Target sequence: MSDRIYWSSVKYGSWRFYLAATEKGLCYISSPNRSFEELEAWANRAFGEYHLVEDASVLYPYVKELEEYFHGQRQAFSFTVDMHGTAFQCDVWETLNCIGFGETLSYSQVAGRMGKPKAVRAVASAIGANPVLIVTPCHRVIGKDGSLAGYRGGFEMKQFLLEMERHAK

Starting binder sequence: GLREMLRGQMVEVGLAGQPEEVLERAVRQAREDVAEAGRREELTPKMIYRIALPALYQAVAAYREREARRRQ

Predicted structure:
Amino acid sequence: MSDRIYWSSVKYGSWRFYLAATEKGLCYISSPNRSFEELEAWANRAFGEYHLVEDASVLYPYVKELEEYFHGQRQAFSFTVDMHGTAFQCDVWETLNCIGFGETLSYSQVAGRMGKPKAVRAVASAIGANPVLIVTPCHRVIGKDGSLAGYRGGFEMKQFLLEMERHAK
Amino acid sequence: GLREMLRGQMVEVGLAGQPEEVLERAVRQAREDVAEAGRREELTPKMIYRIALPALYQAVAAYREREARRRQ
Repeated sequence: MSDRIYWSSVKYGSWRFYLAATEKGLCYISSPNRSFEELEAWANRAFGEYHLVEDASVLYPYVKELEEYFHGQRQAFSFTVDMHGTAFQCDVWETLNCIGFGETLSYSQVAGRMGKPKAVRAVASAIGANPVLIVTPCHRVIGKDGSLAGYRGGFEMKQFLLEMERHAK
Repeated sequence: GLREMLRGQMVEVGLAGQPEEVLERAVRQAREDVAEAGRREELTPKMIYRIALPALYQAVAAYREREARRRQ
């Protein structure tokens, strides 16, 4: 029995994102303006047998909340996220969910909150592997010196998200 | 308008040194993006600002990428 993965796209200004969800919840948000192949490559790594189905109706609740977030009408998401990763990756991503809108932590602070202060490089790698951009807030993790460091969605998107959240509070 | 708003954002985030063509491309794209969004729903000034910003950041990223390639 293969897994069924529903997908749709959403555009916000000049940025287009692919979103995917299983029956359990939202499982993927692409980097902006990347091809559908990015979603396919991720699905190949995250699932054994699967079937991708374009279905805007299934994705609509997720798209709606994402649009509200971009418009500044929402600071937190109400839907379930279906995270696919190793146990360590999922622990990191859960820790990120504790970083509030408009707040940031350093990579060392995230590692410390997990009780694993010596694992900063592994934590940073897991943060970079976050499959659900924006909703799992890896953009809220920055360098100790205030540098943006890396972001799967690109430096410019990270800067946009951080500035938007800072000005909204 | 959009041009002044995007120029102000460039200054605020430390991007004021970019060539004027970067701003011009961003403004053209932002106008298209705002018009498209406005056909679907009524836009507040704050929404217009937020919809326009991706065009600016994308124009800056494209310029930086071209500059990096030229210097190889």

The target is a Bacillaceae methylated-DNA--[protein]-cysteine S-methyltransferase, and the binder is a 72-residue helical minibinder. The site includes the target's strand residues Tyr12 and Trp15, the loop between them, and helical stretches spanning Glu67 to His71 and Phe155 to Ala168. The binder's third helix makes most of the contacts. All structures and effects on binding here are computed, not measured. Each variant is built on the parent sequence, the best design up to that point.

With glutamate 41 changed to isoleucine, the binder is predicted to interact far more weakly than the parent sequence. Glu41 sits in a binder loop and only grazes target His71, and the variant cannot be placed reliably. So slight a contact does not explain the loss, though the loop may prefer a polar side chain.

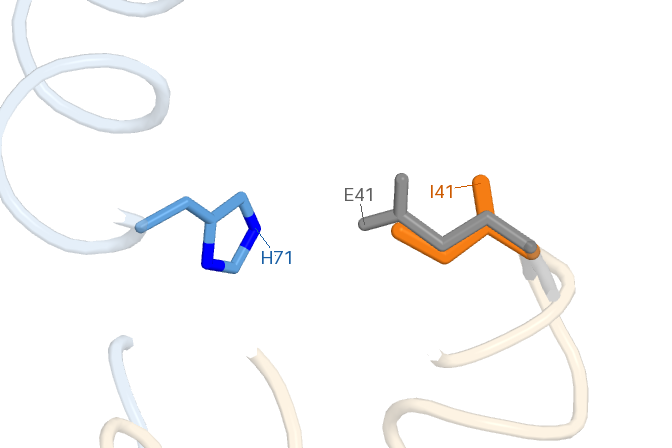
Glutamate 41 to isoleucine, overlaid on the parent pose near His71, with the old side chain gray, the new one orange and target residues blue. The close-ups each come from a single predicted structure, whose polar contacts are dashed; the text goes by what most predictions agree on, which may be fewer bonds.

According to the prediction, changing proline 54 to lysine and tyrosine 57 to asparagine makes binding far worse. In the third helix, Pro54 rests on target Ser14 and Trp15, and Tyr57 on Glu156, Gln159 and Phe160. No dependable pose emerges. Adding a charge and removing a ring could both be costly beside target aromatics, but their effects cannot be separated.

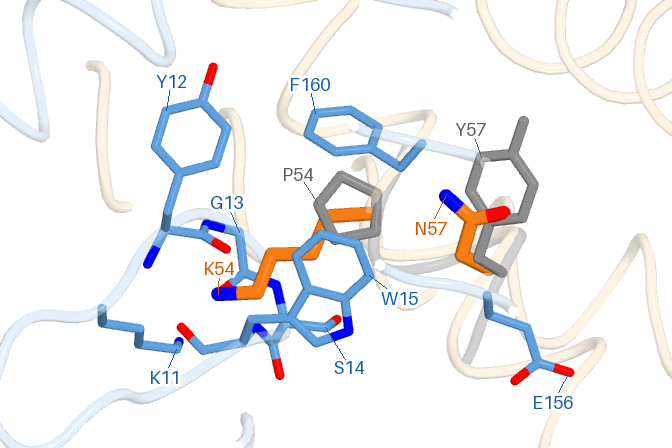
Proline 54 to lysine and tyrosine 57 to asparagine, overlaid on the parent pose near target Trp15, Glu156 and Phe160.

Changing arginine 50 to leucine and tyrosine 57 to phenylalanine makes about no difference to predicted binding. Arg50, also in the third helix, hydrogen-bonds to the target's His71 backbone and lies against His71 and Met164. Leucine gives up His71, keeps Met164 and reaches Ala168, while Phe57 adds target Trp15 and Glu163 to the tyrosine's contacts. Gains and losses may cancel, and the parent sequence stays.

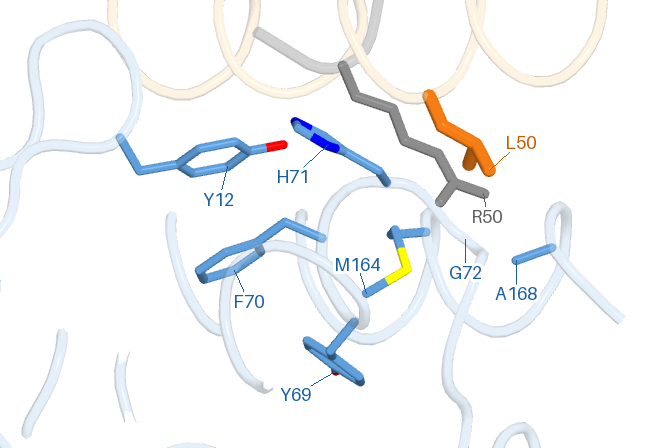
Arginine 50 to leucine, near target His71, Met164 and Ala168.

The modelled grip loosens when methionine 47 goes to serine and arginine 64 to lysine. At opposite ends of the third helix, Met47 covers target His71 and Arg64 forms a salt bridge with Glu156. The variant's pose is uncertain. Both side chains become shorter, and either could be responsible.

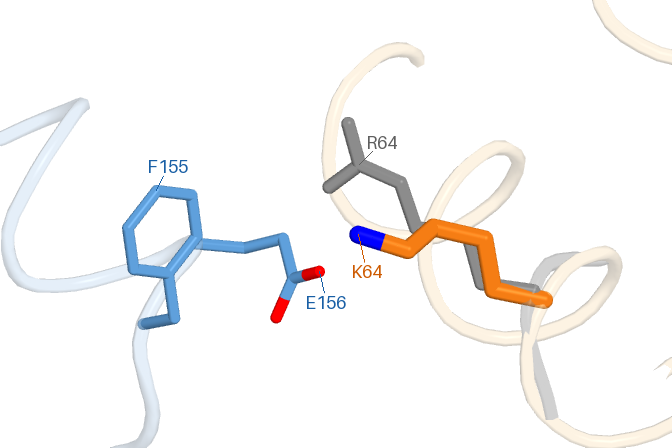
Arginine 64 to lysine, overlaid on the parent pose beside target Phe155 and Glu156.

Carrying arginine 64 to lysine alone, the binder again forms a weaker predicted interaction, with no reliable pose. This change is therefore harmful without serine 47. Lysine keeps the charge, which suggests that pairing with target Glu156 depends on arginine's reach or its broad, hydrogen-bonding guanidinium group.

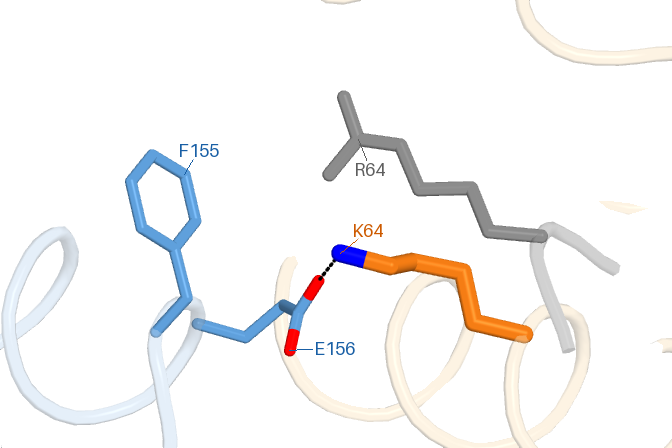
Arginine 64 to lysine, beside target Phe155 and Glu156.

The arginine 50 to asparagine variant is predicted to bind worse than the parent sequence, and its placement is unresolved. Asparagine is probably too short to reach the target's His71 backbone, and it lacks the nonpolar surface that arginine and leucine both offer Met164.

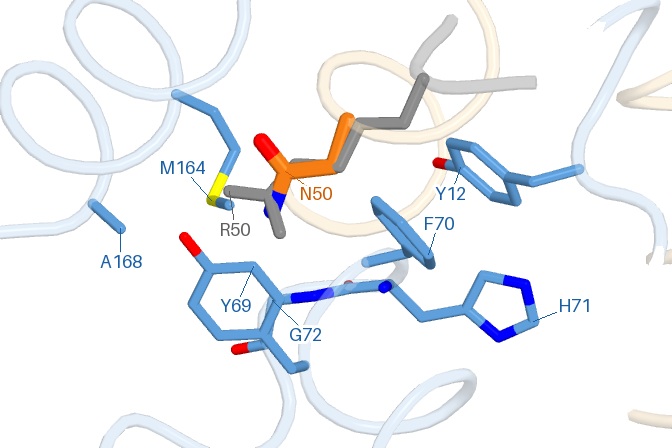
Arginine 50 to asparagine, near target His71 and Met164.

For glutamate 36 to leucine, the computed consequence is a loss in binding. Glu36, in the second helix, forms a salt bridge with target Lys11. The variant has no trustworthy pose, but leucine cannot make that charge pair, which is a plausible cause.

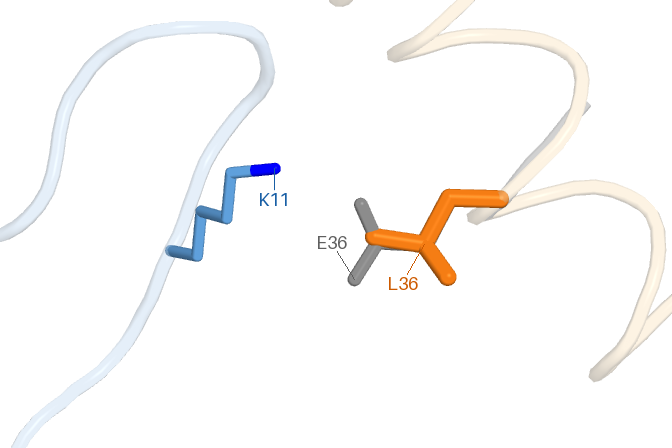
Glutamate 36 to leucine, overlaid on the parent pose beside target Lys11.

With arginine 50 to tyrosine and alanine 55 to leucine, the predicted grip loosens greatly. A rigid ring replaces the flexible chain beside target His71 and Met164, and a bulkier residue replaces Ala55, which only brushes target Ser14. Crowding at either position is possible, but no firm pose is available to show it.

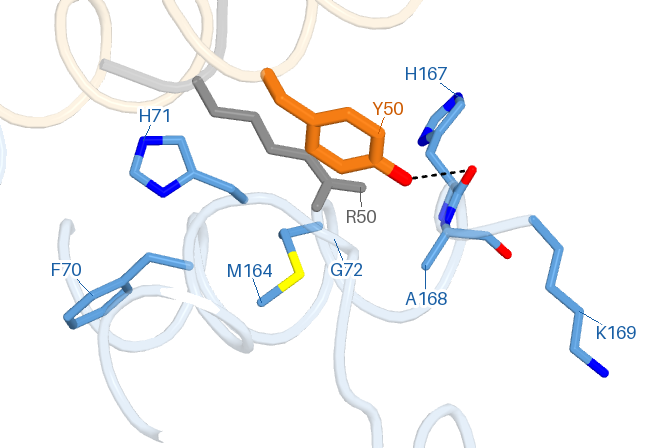
Arginine 50 to tyrosine, near target His71, Met164 and His167.

Carrying glutamate 41 to glutamine and proline 54 to methionine, the binder forms a far stronger predicted interaction. Gln41 hydrogen-bonds to target Gln73, where glutamate had only skimmed His71. Pro54 lay on target Ser14 and Trp15, whereas Met54 reaches into an aromatic cluster of Tyr12, Trp15, Phe70 and Phe160. A flexible nonpolar chain suits such a cluster, and removing proline may also steady the helix. Binder Leu53 gains contact with target Glu163 and Met164, while binder Asp33 loses its hydrogen bonds to Ser14. Neither change can take the credit alone, and both enter the parent sequence.

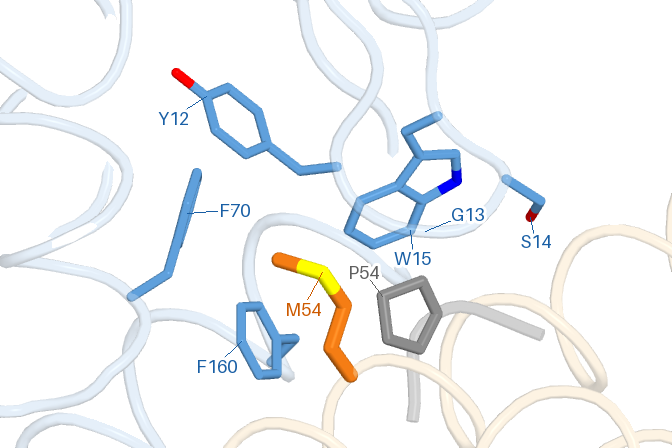
Proline 54 to methionine, among target Tyr12, Trp15, Phe70 and Phe160.

The prediction has the glutamine 58 to methionine variant binding far worse. In the new parent sequence, Gln58 of the third helix hydrogen-bonds to the target's Tyr12 and Ser14 backbone and to the Ser14 side chain. Methionine keeps the packing against target Gly13, Ser14 and Trp15 but makes none of these bonds, so the amide appears to be what matters.

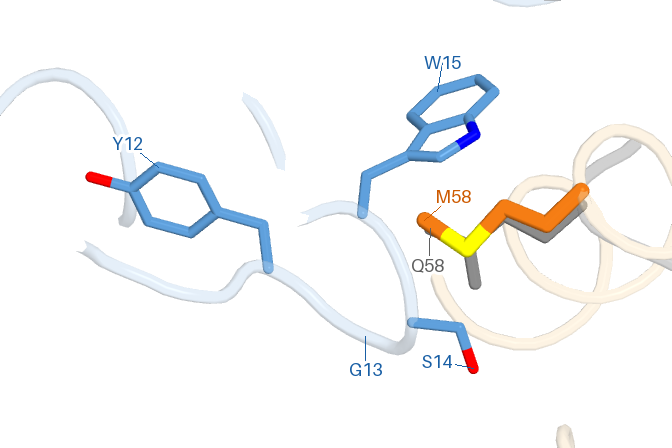
Glutamine 58 to methionine, beside target Tyr12, Gly13, Ser14 and Trp15.

Methionine 54 to phenylalanine leaves computed binding about where it was. The ring meets the same target residues, Tyr12, Trp15, Phe70 and Phe160, so the cluster seems to accept either large hydrophobic side chain. Methionine is retained.

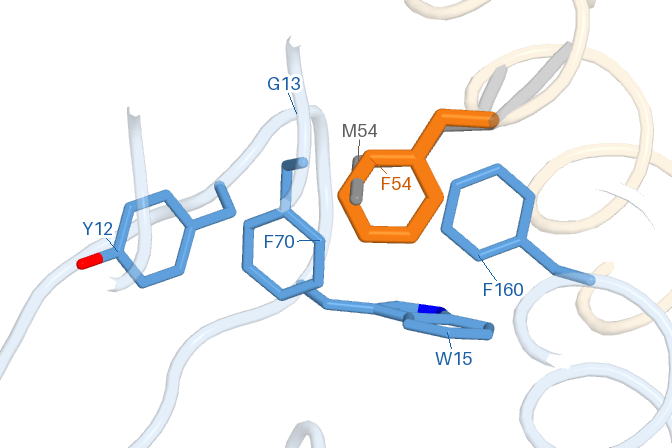
Methionine 54 to phenylalanine, among target Tyr12, Trp15, Phe70 and Phe160.

The modelled grip tightens with tyrosine 57 to phenylalanine alone. The ring keeps target Glu156, Gln159 and Phe160 and adds Glu163, while binder Val60 comes against Glu156. Shedding the hydroxyl may let the ring sit closer to the target helix. Its earlier neutral result came alongside leucine 50 and in a different background. Phe57 joins the parent sequence.

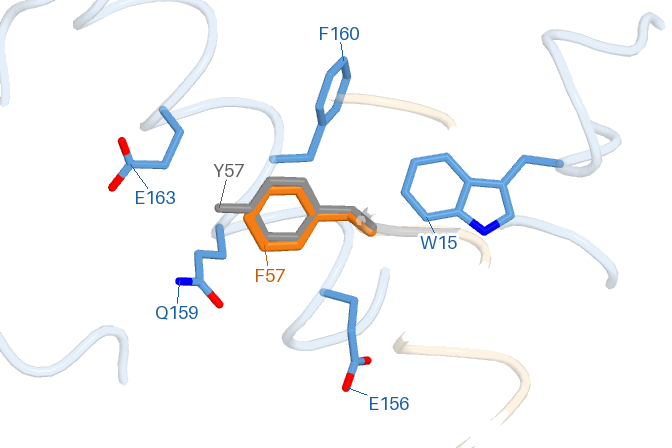
Tyrosine 57 to phenylalanine, near target Glu156, Gln159, Phe160 and Glu163.

With glutamine 29 changed to isoleucine, the predicted interaction roughly matches that of the parent sequence. Both side chains, projecting from the second helix, hardly reach target Gly13 and Ser14, so added hydrophobicity probably has little to act on. Glutamine stays.

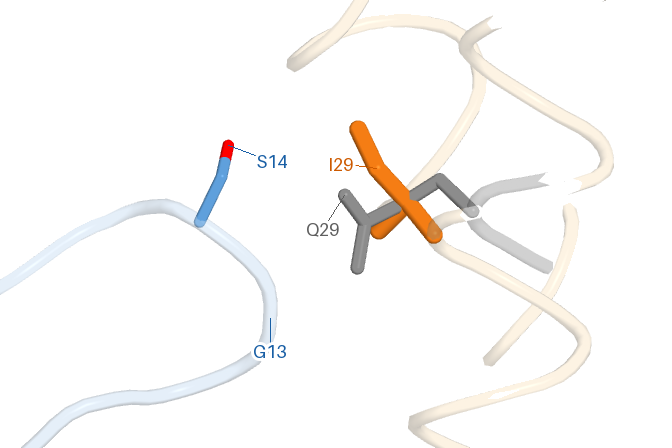
Glutamine 29 to isoleucine, near target Gly13 and Ser14.

Leucine 53 to isoleucine with phenylalanine 57 to tyrosine is predicted to bind worse. Leu53 spans target Phe160, Glu163 and Met164, but isoleucine, branching nearer the backbone, keeps only Phe160. Tyr57 loses Glu163, and binder Tyr49 no longer lies against target His167. The return to tyrosine undoes a favorable change, so isoleucine's own cost is unclear.

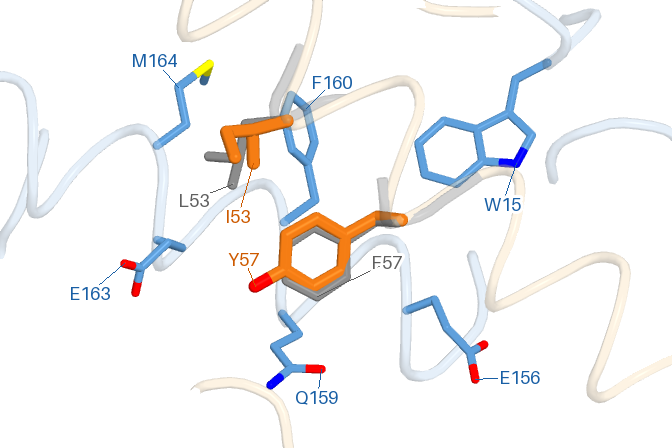
Leucine 53 to isoleucine and phenylalanine 57 to tyrosine, near target Phe160, Glu163 and Met164.

Arginine 40 to histidine makes little difference in the calculation. Arg40, in the second helix, forms a salt bridge with target Glu67, while histidine makes no lasting contact. That bridge apparently contributes little, though the parent sequence keeps it.

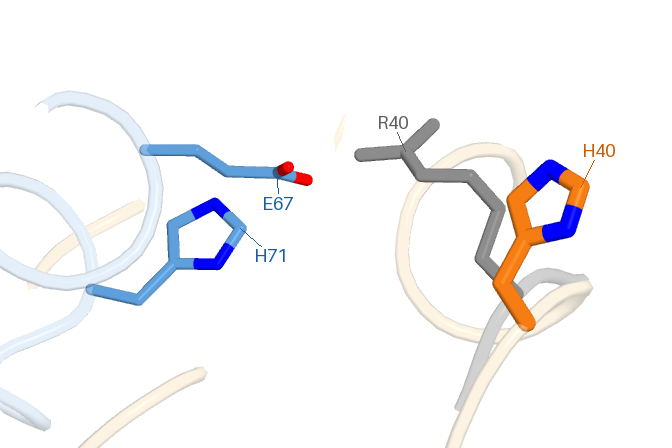
Arginine 40 to histidine, near target Glu67 and His71.

The predicted grip loosens sharply with methionine 47 to aspartate and glutamine 58 to tryptophan. Met47 lies against target His71 and Gln73, but the short, charged aspartate scarcely reaches His71. Trp58 loses glutamine's hydrogen bonds and only grazes target Ser14, Trp15 and Asn33. Binder Arg40 and Gln41 also lose their links to target Glu67 and Gln73. The result agrees with a need for the amide at 58, although either change could contribute.

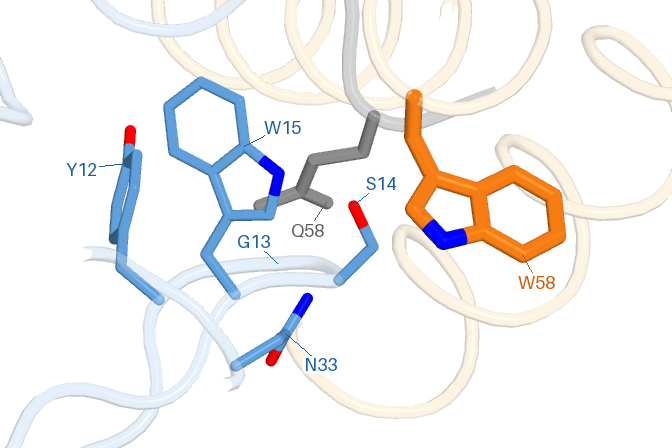
Glutamine 58 to tryptophan, near target Ser14, Trp15 and Asn33.

The best design carries glutamate 41 to glutamine, proline 54 to methionine and tyrosine 57 to phenylalanine. It has a confidently modelled interface and is predicted to bind far better than the start.

Final binder sequence: GLREMLRGQMVEVGLAGQPEEVLERAVRQAREDVAEAGRRQELTPKMIYRIALMALFQAVAAYREREARRRQ

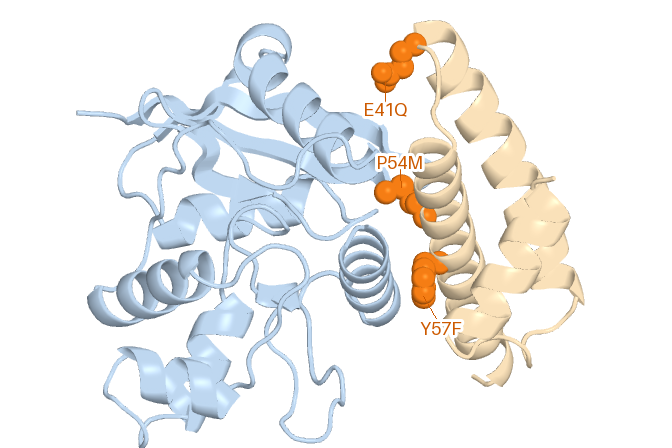
The final complex, with the target pale blue, the binder pale orange and the side chains that differ from the start as orange spheres.

For this target, the predictions favor a helix with a hydrophobic center and specific polar contacts around it. Binder position 54 suits methionine or phenylalanine, reaching target Tyr12, Phe70 and Phe160. Position 57 prefers phenylalanine to tyrosine along the target's Glu156 to Glu163 stretch, with Leu53 beside it covering Phe160 and Met164. Position 58 wants glutamine to hydrogen-bond to target Tyr12 and Ser14, and position 64 wants arginine opposite Glu156. Arg50 and Met47 are worth keeping against target His71, as is Gln41 beside Gln73, though the evidence for the last two comes only from paired changes. Positions 29 and 40 tolerate the replacements tried.

The predictions argue against methionine at 58, lysine at 64 and asparagine at 50, and, in the starting background, against isoleucine at 41 or leucine in place of the Glu36 that pairs with target Lys11. Charged or small polar residues at 47, 54 and 57 also look unfavorable, though each was tested only in combination.